The target is the ribosomal silencing factor RsfS from Actinomycetota, a protein that keeps the large ribosomal subunit from joining the small one.

Target sequence: MEAQEIVEIAAQAAAEKLATDISIIDVSSIFVITDYFMICSGQTGRQVQTIAENIEDKLRELKVRKIGLEGDKEKSWILLDFGAVIVHIFTQEQRNFYQLEKLWSDAPRRTWETG

The binder was a 126-residue nanobody, numbered here sequentially along its chain and not by an antibody scheme.

Starting nanobody: QVQLVESGGGLVQAGGSLRLSCAVSGRTISTFIMGWFRQAPGKEREFVAGIRGITGLAYVADSAKGRFTISRDNAKNSVYLQMDSLKPEDTALYYCAALDAKPPFYLKGEEDADYWGQGTQVTVSS

Here is the predicted structure of the unmutated complex.
Amino acid sequence: MEAQEIVEIAAQAAAEKLATDISIIDVSSIFVITDYFMICSGQTGRQVQTIAENIEDKLRELKVRKIGLEGDKEKSWILLDFGAVIVHIFTQEQRNFYQLEKLWSDAPRRTWETG
Amino acid sequence: QVQLVESGGGLVQAGGSLRLSCAVSGRTISTFIMGWFRQAPGKEREFVAGIRGITGLAYVADSAKGRFTISRDNAKNSVYLQMDSLKPEDTALYYCAALDAKPPFYLKGEEDADYWGQGTQVTVSS
């Protein structure tokens, strides 16, 4: 499955669980295996976890398995590593504090819009 | 007490390969985001490659993409930089660095690092 398909499925799965500010960043010039970051927000640690679980479930149905997982106890941040796609899910507070996107400010990016 | 010790530098002809090692003591590398930086004479220290210790997620600078590979060995508490297709422009003092793995950060700027090694010299002759 192509990286663009993976990241779009992840974005749709995040949107289904009401993730906000879903951003897709093309990092293929920076990372060896990874082509895209997806960064999104939830309001609570519980919602962050629910978003992460739905992304994982949707991709697993398509035989795309998580190869890495990071996060804190409060679930204020979760990192899902799918190889070609890395997903970062934050509470809005933690996203505002860290502003992770600025580390790759010159990488191409787009906002995921769903109707 | 955290210490980072680089090894594996040396003199190599252009087109050749070297493998740098960074042995970490005091804490396990899974608690860090590890990276390699380099400094050529008269230049600023620049990012080369980084790796998240817990997952092994690796990333490299544009100048190193396709030629350098960062990896880790948790059992040896060590990080490696495999450098292939070396060019004279790669001549520099290479440093291992560690960032205390705080949620969402990546090690990319020298001011991000909490710990540094002493450096190992890589010299690529034409």

The site on RsfS spanned several strands, a loop running from Ser28 to Ile33, and a largely helical stretch from Tyr98 to Trp104. All structures and changes in binding described here were computed, and none was measured.

Round 1 made two substitutions in the nanobody: alanine 58 to methionine in CDR2, and phenylalanine 105 to threonine in CDR3. The starting design had no reliable pose, so neither old residue had contacts to describe. The pair ranked far better and was carried forward. Met58 lay against the target's Val32, and their backbones formed a hydrogen bond, while Thr105 only grazed the target's Leu100 and Leu103. Methionine may have added useful nonpolar contact, or threonine may have relieved crowding, but their effects could not be separated.

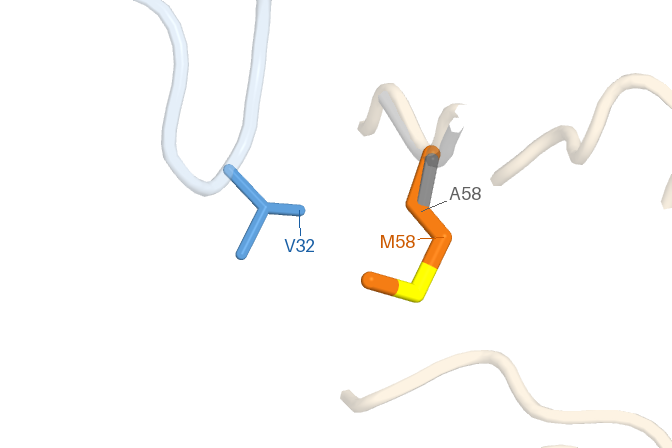
Alanine 58 to methionine beside Val32, with the old side chain in gray, the new one in orange and target residues in blue. Here and below, any dashes link polar atoms that lie close in one sampled model; the description keeps to bonds found in a majority of the models.

Round 2 changed proline 104 to methionine in CDR3, where the proline rested against the target's Trp77, Phe90 and Tyr98. This ranked far worse than the best design so far, and no dependable pose emerged. Proline offers a compact ring to aromatic neighbours and restricts the backbone, and a flexible methionine probably supplied neither benefit.

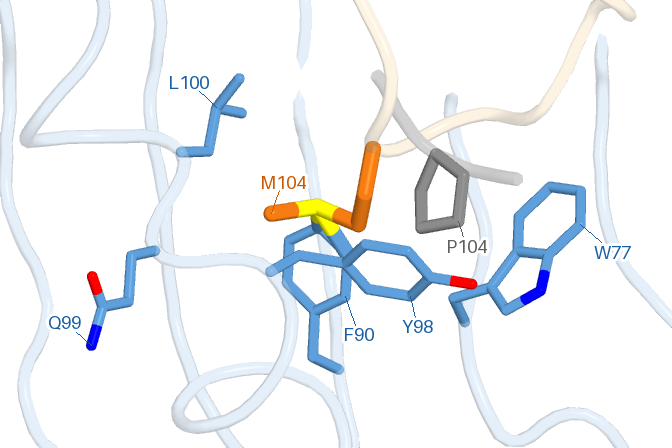
Proline 104 to methionine, with the target's Trp77, Phe90 and Tyr98.

Round 3 changed tyrosine 106 to alanine, also in CDR3. The tyrosine nestled among the target's Phe31, Phe37, His88, Leu100, Leu103 and Trp104, and hydrogen-bonded to His88. The variant ranked far worse and could not be placed with confidence. A methyl group would likely leave most of this hydrophobic pocket empty.

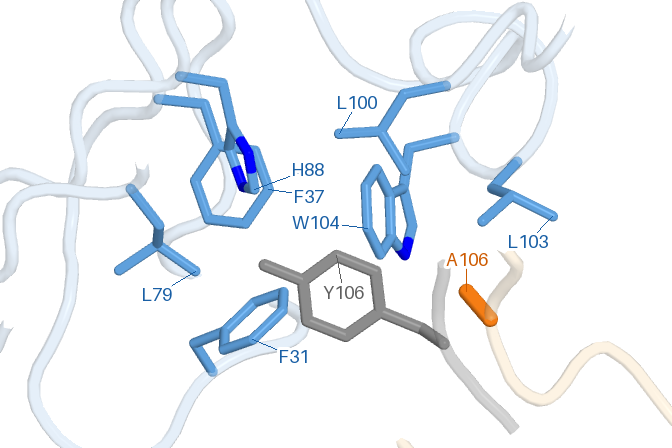
Tyrosine 106 to alanine, laid onto the earlier pose near the target's Phe31, Phe37 and His88.

Round 4 changed tyrosine 106 to phenylalanine, keeping the ring that sat in the pocket and removing the hydroxyl beside His88. The design ranked worse. Phe106 touched the same target residues but made no hydrogen bond. Elsewhere, the nanobody's Arg52 lost its packing against Glu70, and its Lys65 lost a hydrogen bond to the Phe31 backbone. The ring appeared sufficient to hold a pose, with the hydroxyl perhaps refining it.

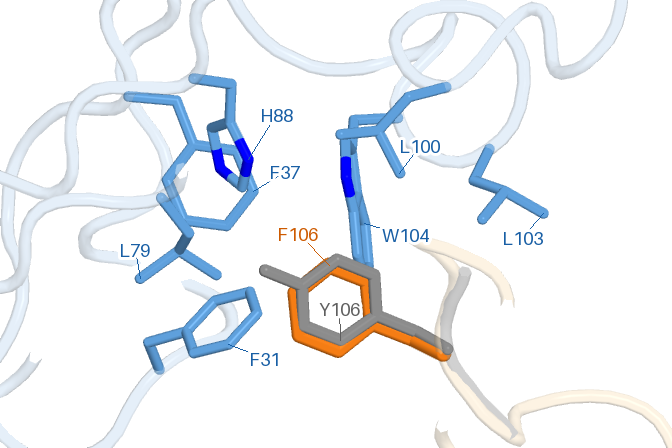
Tyrosine 106 to phenylalanine among the target's Phe31, Phe37, His88 and Trp104.

In round 5, the substitution was tyrosine 106 to threonine, exchanging the aromatic pocket residue for a small one that also bears a hydroxyl. It ranked far worse, leaving the pose uncertain. Threonine was presumably too short to fill the space or reach His88.

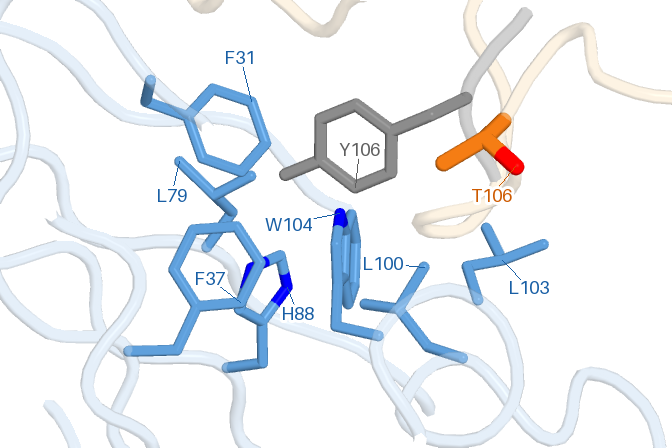
Tyrosine 106 to threonine, with the target's Phe37, His88 and Leu100.

Round 6 changed proline 104 to tyrosine, at the position facing the target's Trp77, Phe90 and Tyr98. The result ranked far worse, with no trustworthy pose. Aromatic neighbours did not make another aromatic welcome. As with methionine, added bulk or the loss of proline's backbone constraint could have been responsible.

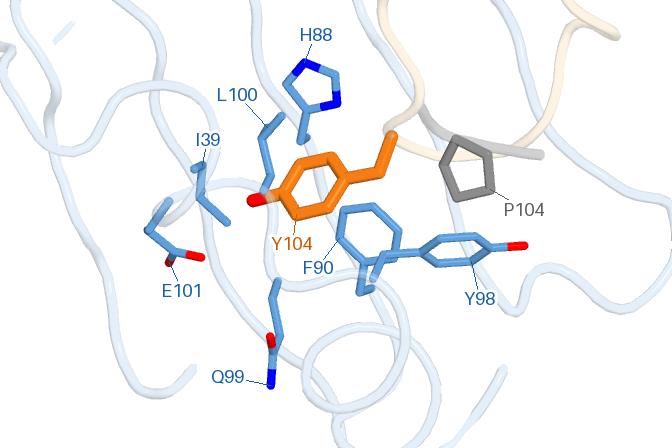
Proline 104 to tyrosine near the target's Phe90, Tyr98 and Leu100.

Round 7 tried tyrosine 106 to asparagine, replacing the residue that packed in the pocket and bonded to His88. This version ranked far worse and lacked a reliable pose. An amide can form hydrogen bonds, but it is probably a poor match for walls of phenylalanine and leucine.

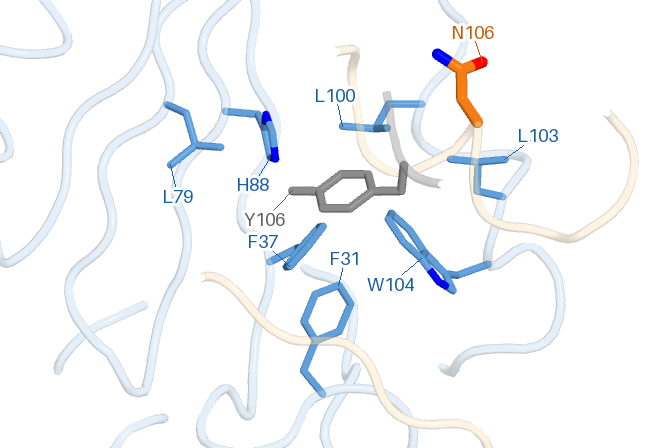
Tyrosine 106 to asparagine, laid onto the earlier pose beside the target's Phe31, His88 and Leu103.

Round 8 changed the same pocket-filling residue, tyrosine 106, to serine. Again the design ranked far worse, and its placement was unresolved. Together with threonine, this suggested that a hydroxyl was of little use without the ring to position it.

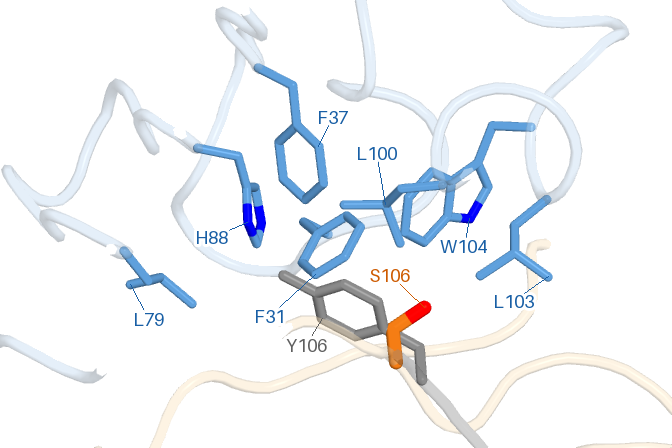
Tyrosine 106 to serine, laid onto the earlier pose near the target's Phe37, His88 and Trp104.

Round 9 changed tyrosine 59 to tryptophan in CDR2, where the tyrosine leaned on the target's Ile30 and Phe31. The substitution ranked worse. Trp59 kept those partners and the nanobody's Arg52 gained contact with Leu79, but Lys65 lost its hydrogen bond to the Phe31 backbone. The larger ring may have disturbed the fit along this target loop.

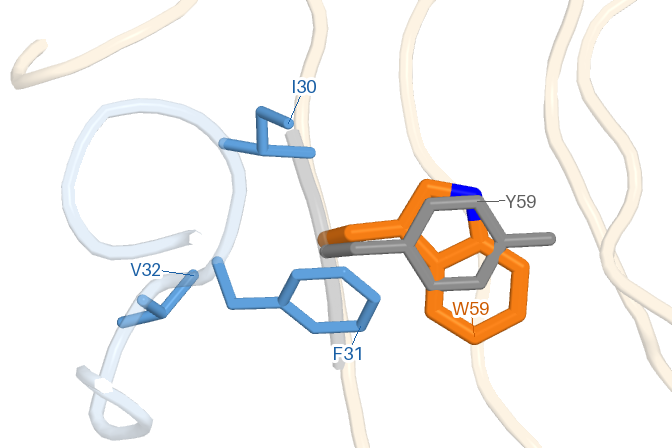
Tyrosine 59 to tryptophan beside the target's Ile30, Phe31 and Val32.

Round 10, still building on the round 1 design, changed leucine 57 to isoleucine. This CDR2 leucine touched the target's Phe31 and Ile86. The variant ranked far better and became the best design so far. Ile57 retained those contacts and also reached the target's Leu79 and Asp81. Isoleucine is the same size as leucine but branches closer to the backbone, a shape that apparently fitted these strands more closely.

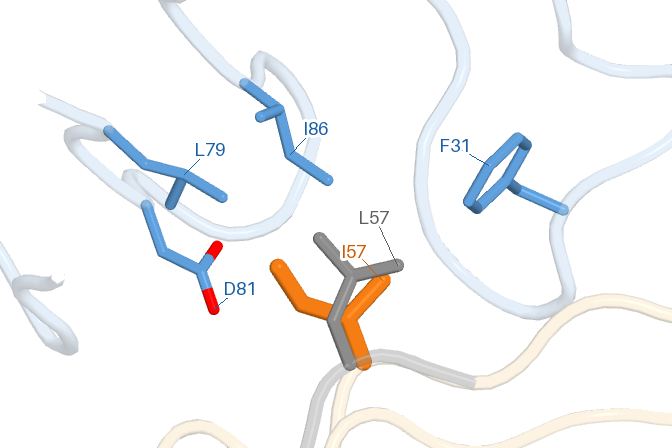
Leucine 57 to isoleucine, with the target's Phe31, Leu79, Asp81 and Ile86.

Round 11 changed isoleucine 54 to leucine, at a CDR2 position that lay against the target's Glu70. It ranked better, and Leu54 was kept alongside Ile57, Met58 and Thr105. The leucine also lay against Glu70, so the contacts did not explain the gain.

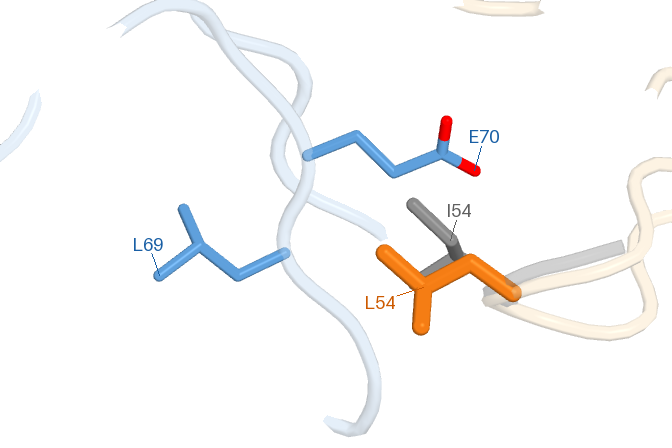
Isoleucine 54 to leucine near the target's Leu69 and Glu70.

Round 12 combined methionine 58 to alanine with threonine 105 to leucine. Met58 by now packed against the target's Val32 and Ile33 and had its backbone bond to Val32, while Thr105 only brushed Leu100 and Leu103. Against the best design so far, the pair ranked far worse. Ala58 preserved the backbone bond but lost the packing, and Leu105 touched the target's Tyr98. As in round 1, the outcome could reflect the value of methionine at 58, a cost of bulk at 105, or both.

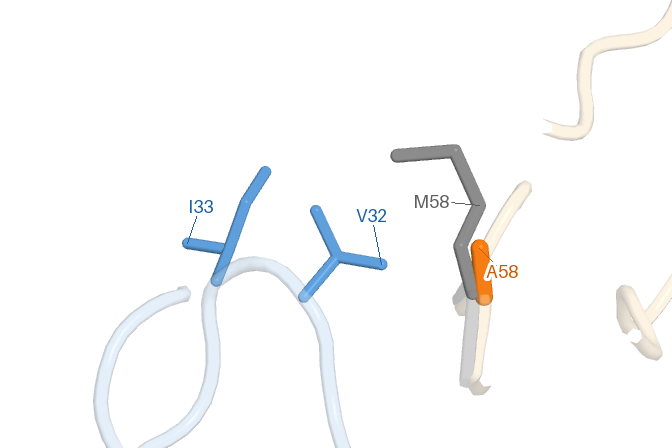
Methionine 58 to alanine beside the target's Val32 and Ile33.

Round 13 paired threonine 55 to isoleucine with tyrosine 106 to asparagine. Thr55, in CDR2, touched the target's Gly68 and Glu70 and hydrogen-bonded to Glu70, while Tyr106 occupied the pocket at His88. The combination ranked far worse and yielded no credible pose. Isoleucine cannot make threonine's side-chain hydrogen bond, but Asn106 alone had been enough to lose the pose in round 7, so little could be learned about position 55.

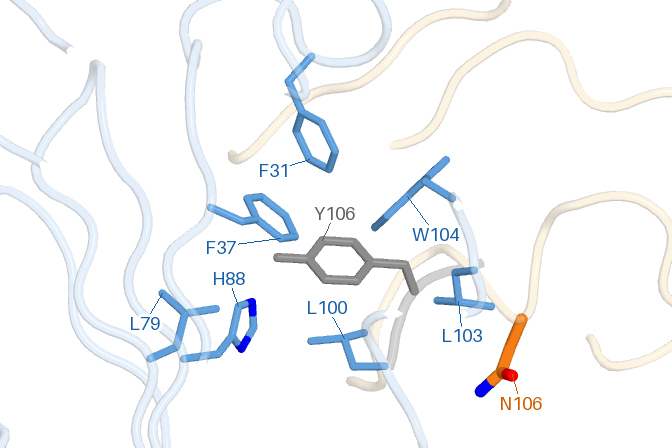
Tyrosine 106 to asparagine, laid onto the earlier pose among the target's Phe31, Phe37 and His88.

Round 14 made tyrosine 59 to arginine together with lysine 102 to asparagine. Tyr59 rested on the target's Ile30 and Phe31, and Lys102, in CDR3, had only marginal contact with Trp77. This design ranked far worse, and the pose shifted. Arg59 touched only Ile30, and Asn102 had no stable partner. The nanobody's Arg52 lost its packing against Glu70 and Leu79, and its Val60 lost a backbone hydrogen bond to Ile30. Removing the ring next to Phe31 was a plausible cause, though the two substitutions were not tested separately.

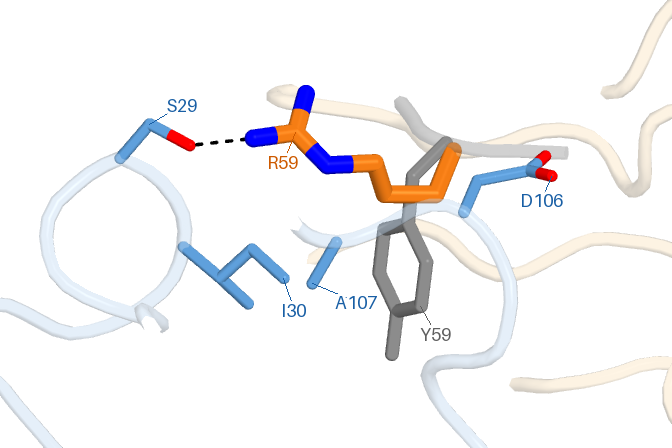
Tyrosine 59 to arginine, with the old binder laid onto the new pose near the target's Ser29, Ile30, Asp106 and Ala107.

Round 15 changed tyrosine 106 to arginine, replacing the ring that lay among the target's Phe31, Phe37 and His88. The variant ranked far worse, with no convincing pose. Arginine has length, but burying its charge among mostly nonpolar residues would likely be costly.

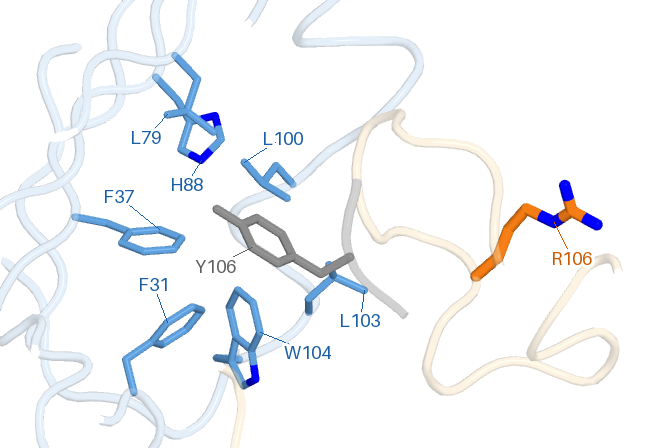
Tyrosine 106 to arginine, laid onto the earlier pose with the target's Phe31, Phe37, His88 and Trp104.

The best design overall was that of round 11, carrying Leu54, Ile57, Met58 and Thr105. It ranked far better than the start, and its interface was predicted with confidence.

Final nanobody: QVQLVESGGGLVQAGGSLRLSCAVSGRTISTFIMGWFRQAPGKEREFVAGIRGLTGIMYVADSAKGRFTISRDNAKNSVYLQMDSLKPEDTALYYCAALDAKPPTYLKGEEDADYWGQGTQVTVSS

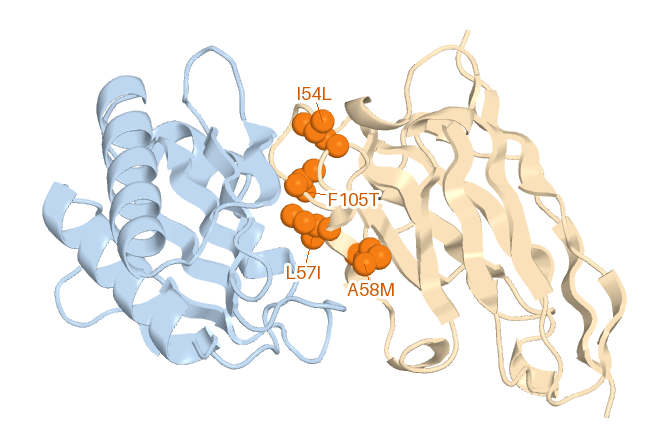
The final complex, with the target in pale blue, the binder in pale orange and side chains that differ from the start as orange spheres.

Against RsfS, the predictions favor a nanobody whose CDR3 places tyrosine at 106, with its ring in the hydrophobic pocket and its hydroxyl at the target's His88. Phenylalanine was a poorer substitute, and small or charged residues lost the pose. They also favor a compact proline at 104, against the target's Trp77, Phe90 and Tyr98, over methionine or tyrosine.

In CDR2, the modelled preferences are isoleucine at 57 against the target's strands, leucine at 54 beside Glu70, and tyrosine over tryptophan at 59. Met58 and Thr105 are favored as a pair, over alanine at 58 combined with a large hydrophobic residue at 105. Arg59 with Asn102 is a combination to avoid.

Polar contacts complete the predicted interface. The nanobody's Arg52 forms a salt bridge and its Thr55 a hydrogen bond with the target's Glu70. Its Met58 and Val60 pair backbone to backbone with Val32 and Ile30, its Lys65 bonds to the backbone of Ser28 and Ser29, and its Lys108 to that of Leu103. These were not tested in isolation, but the predicted pose suggests preserving them around the nonpolar core.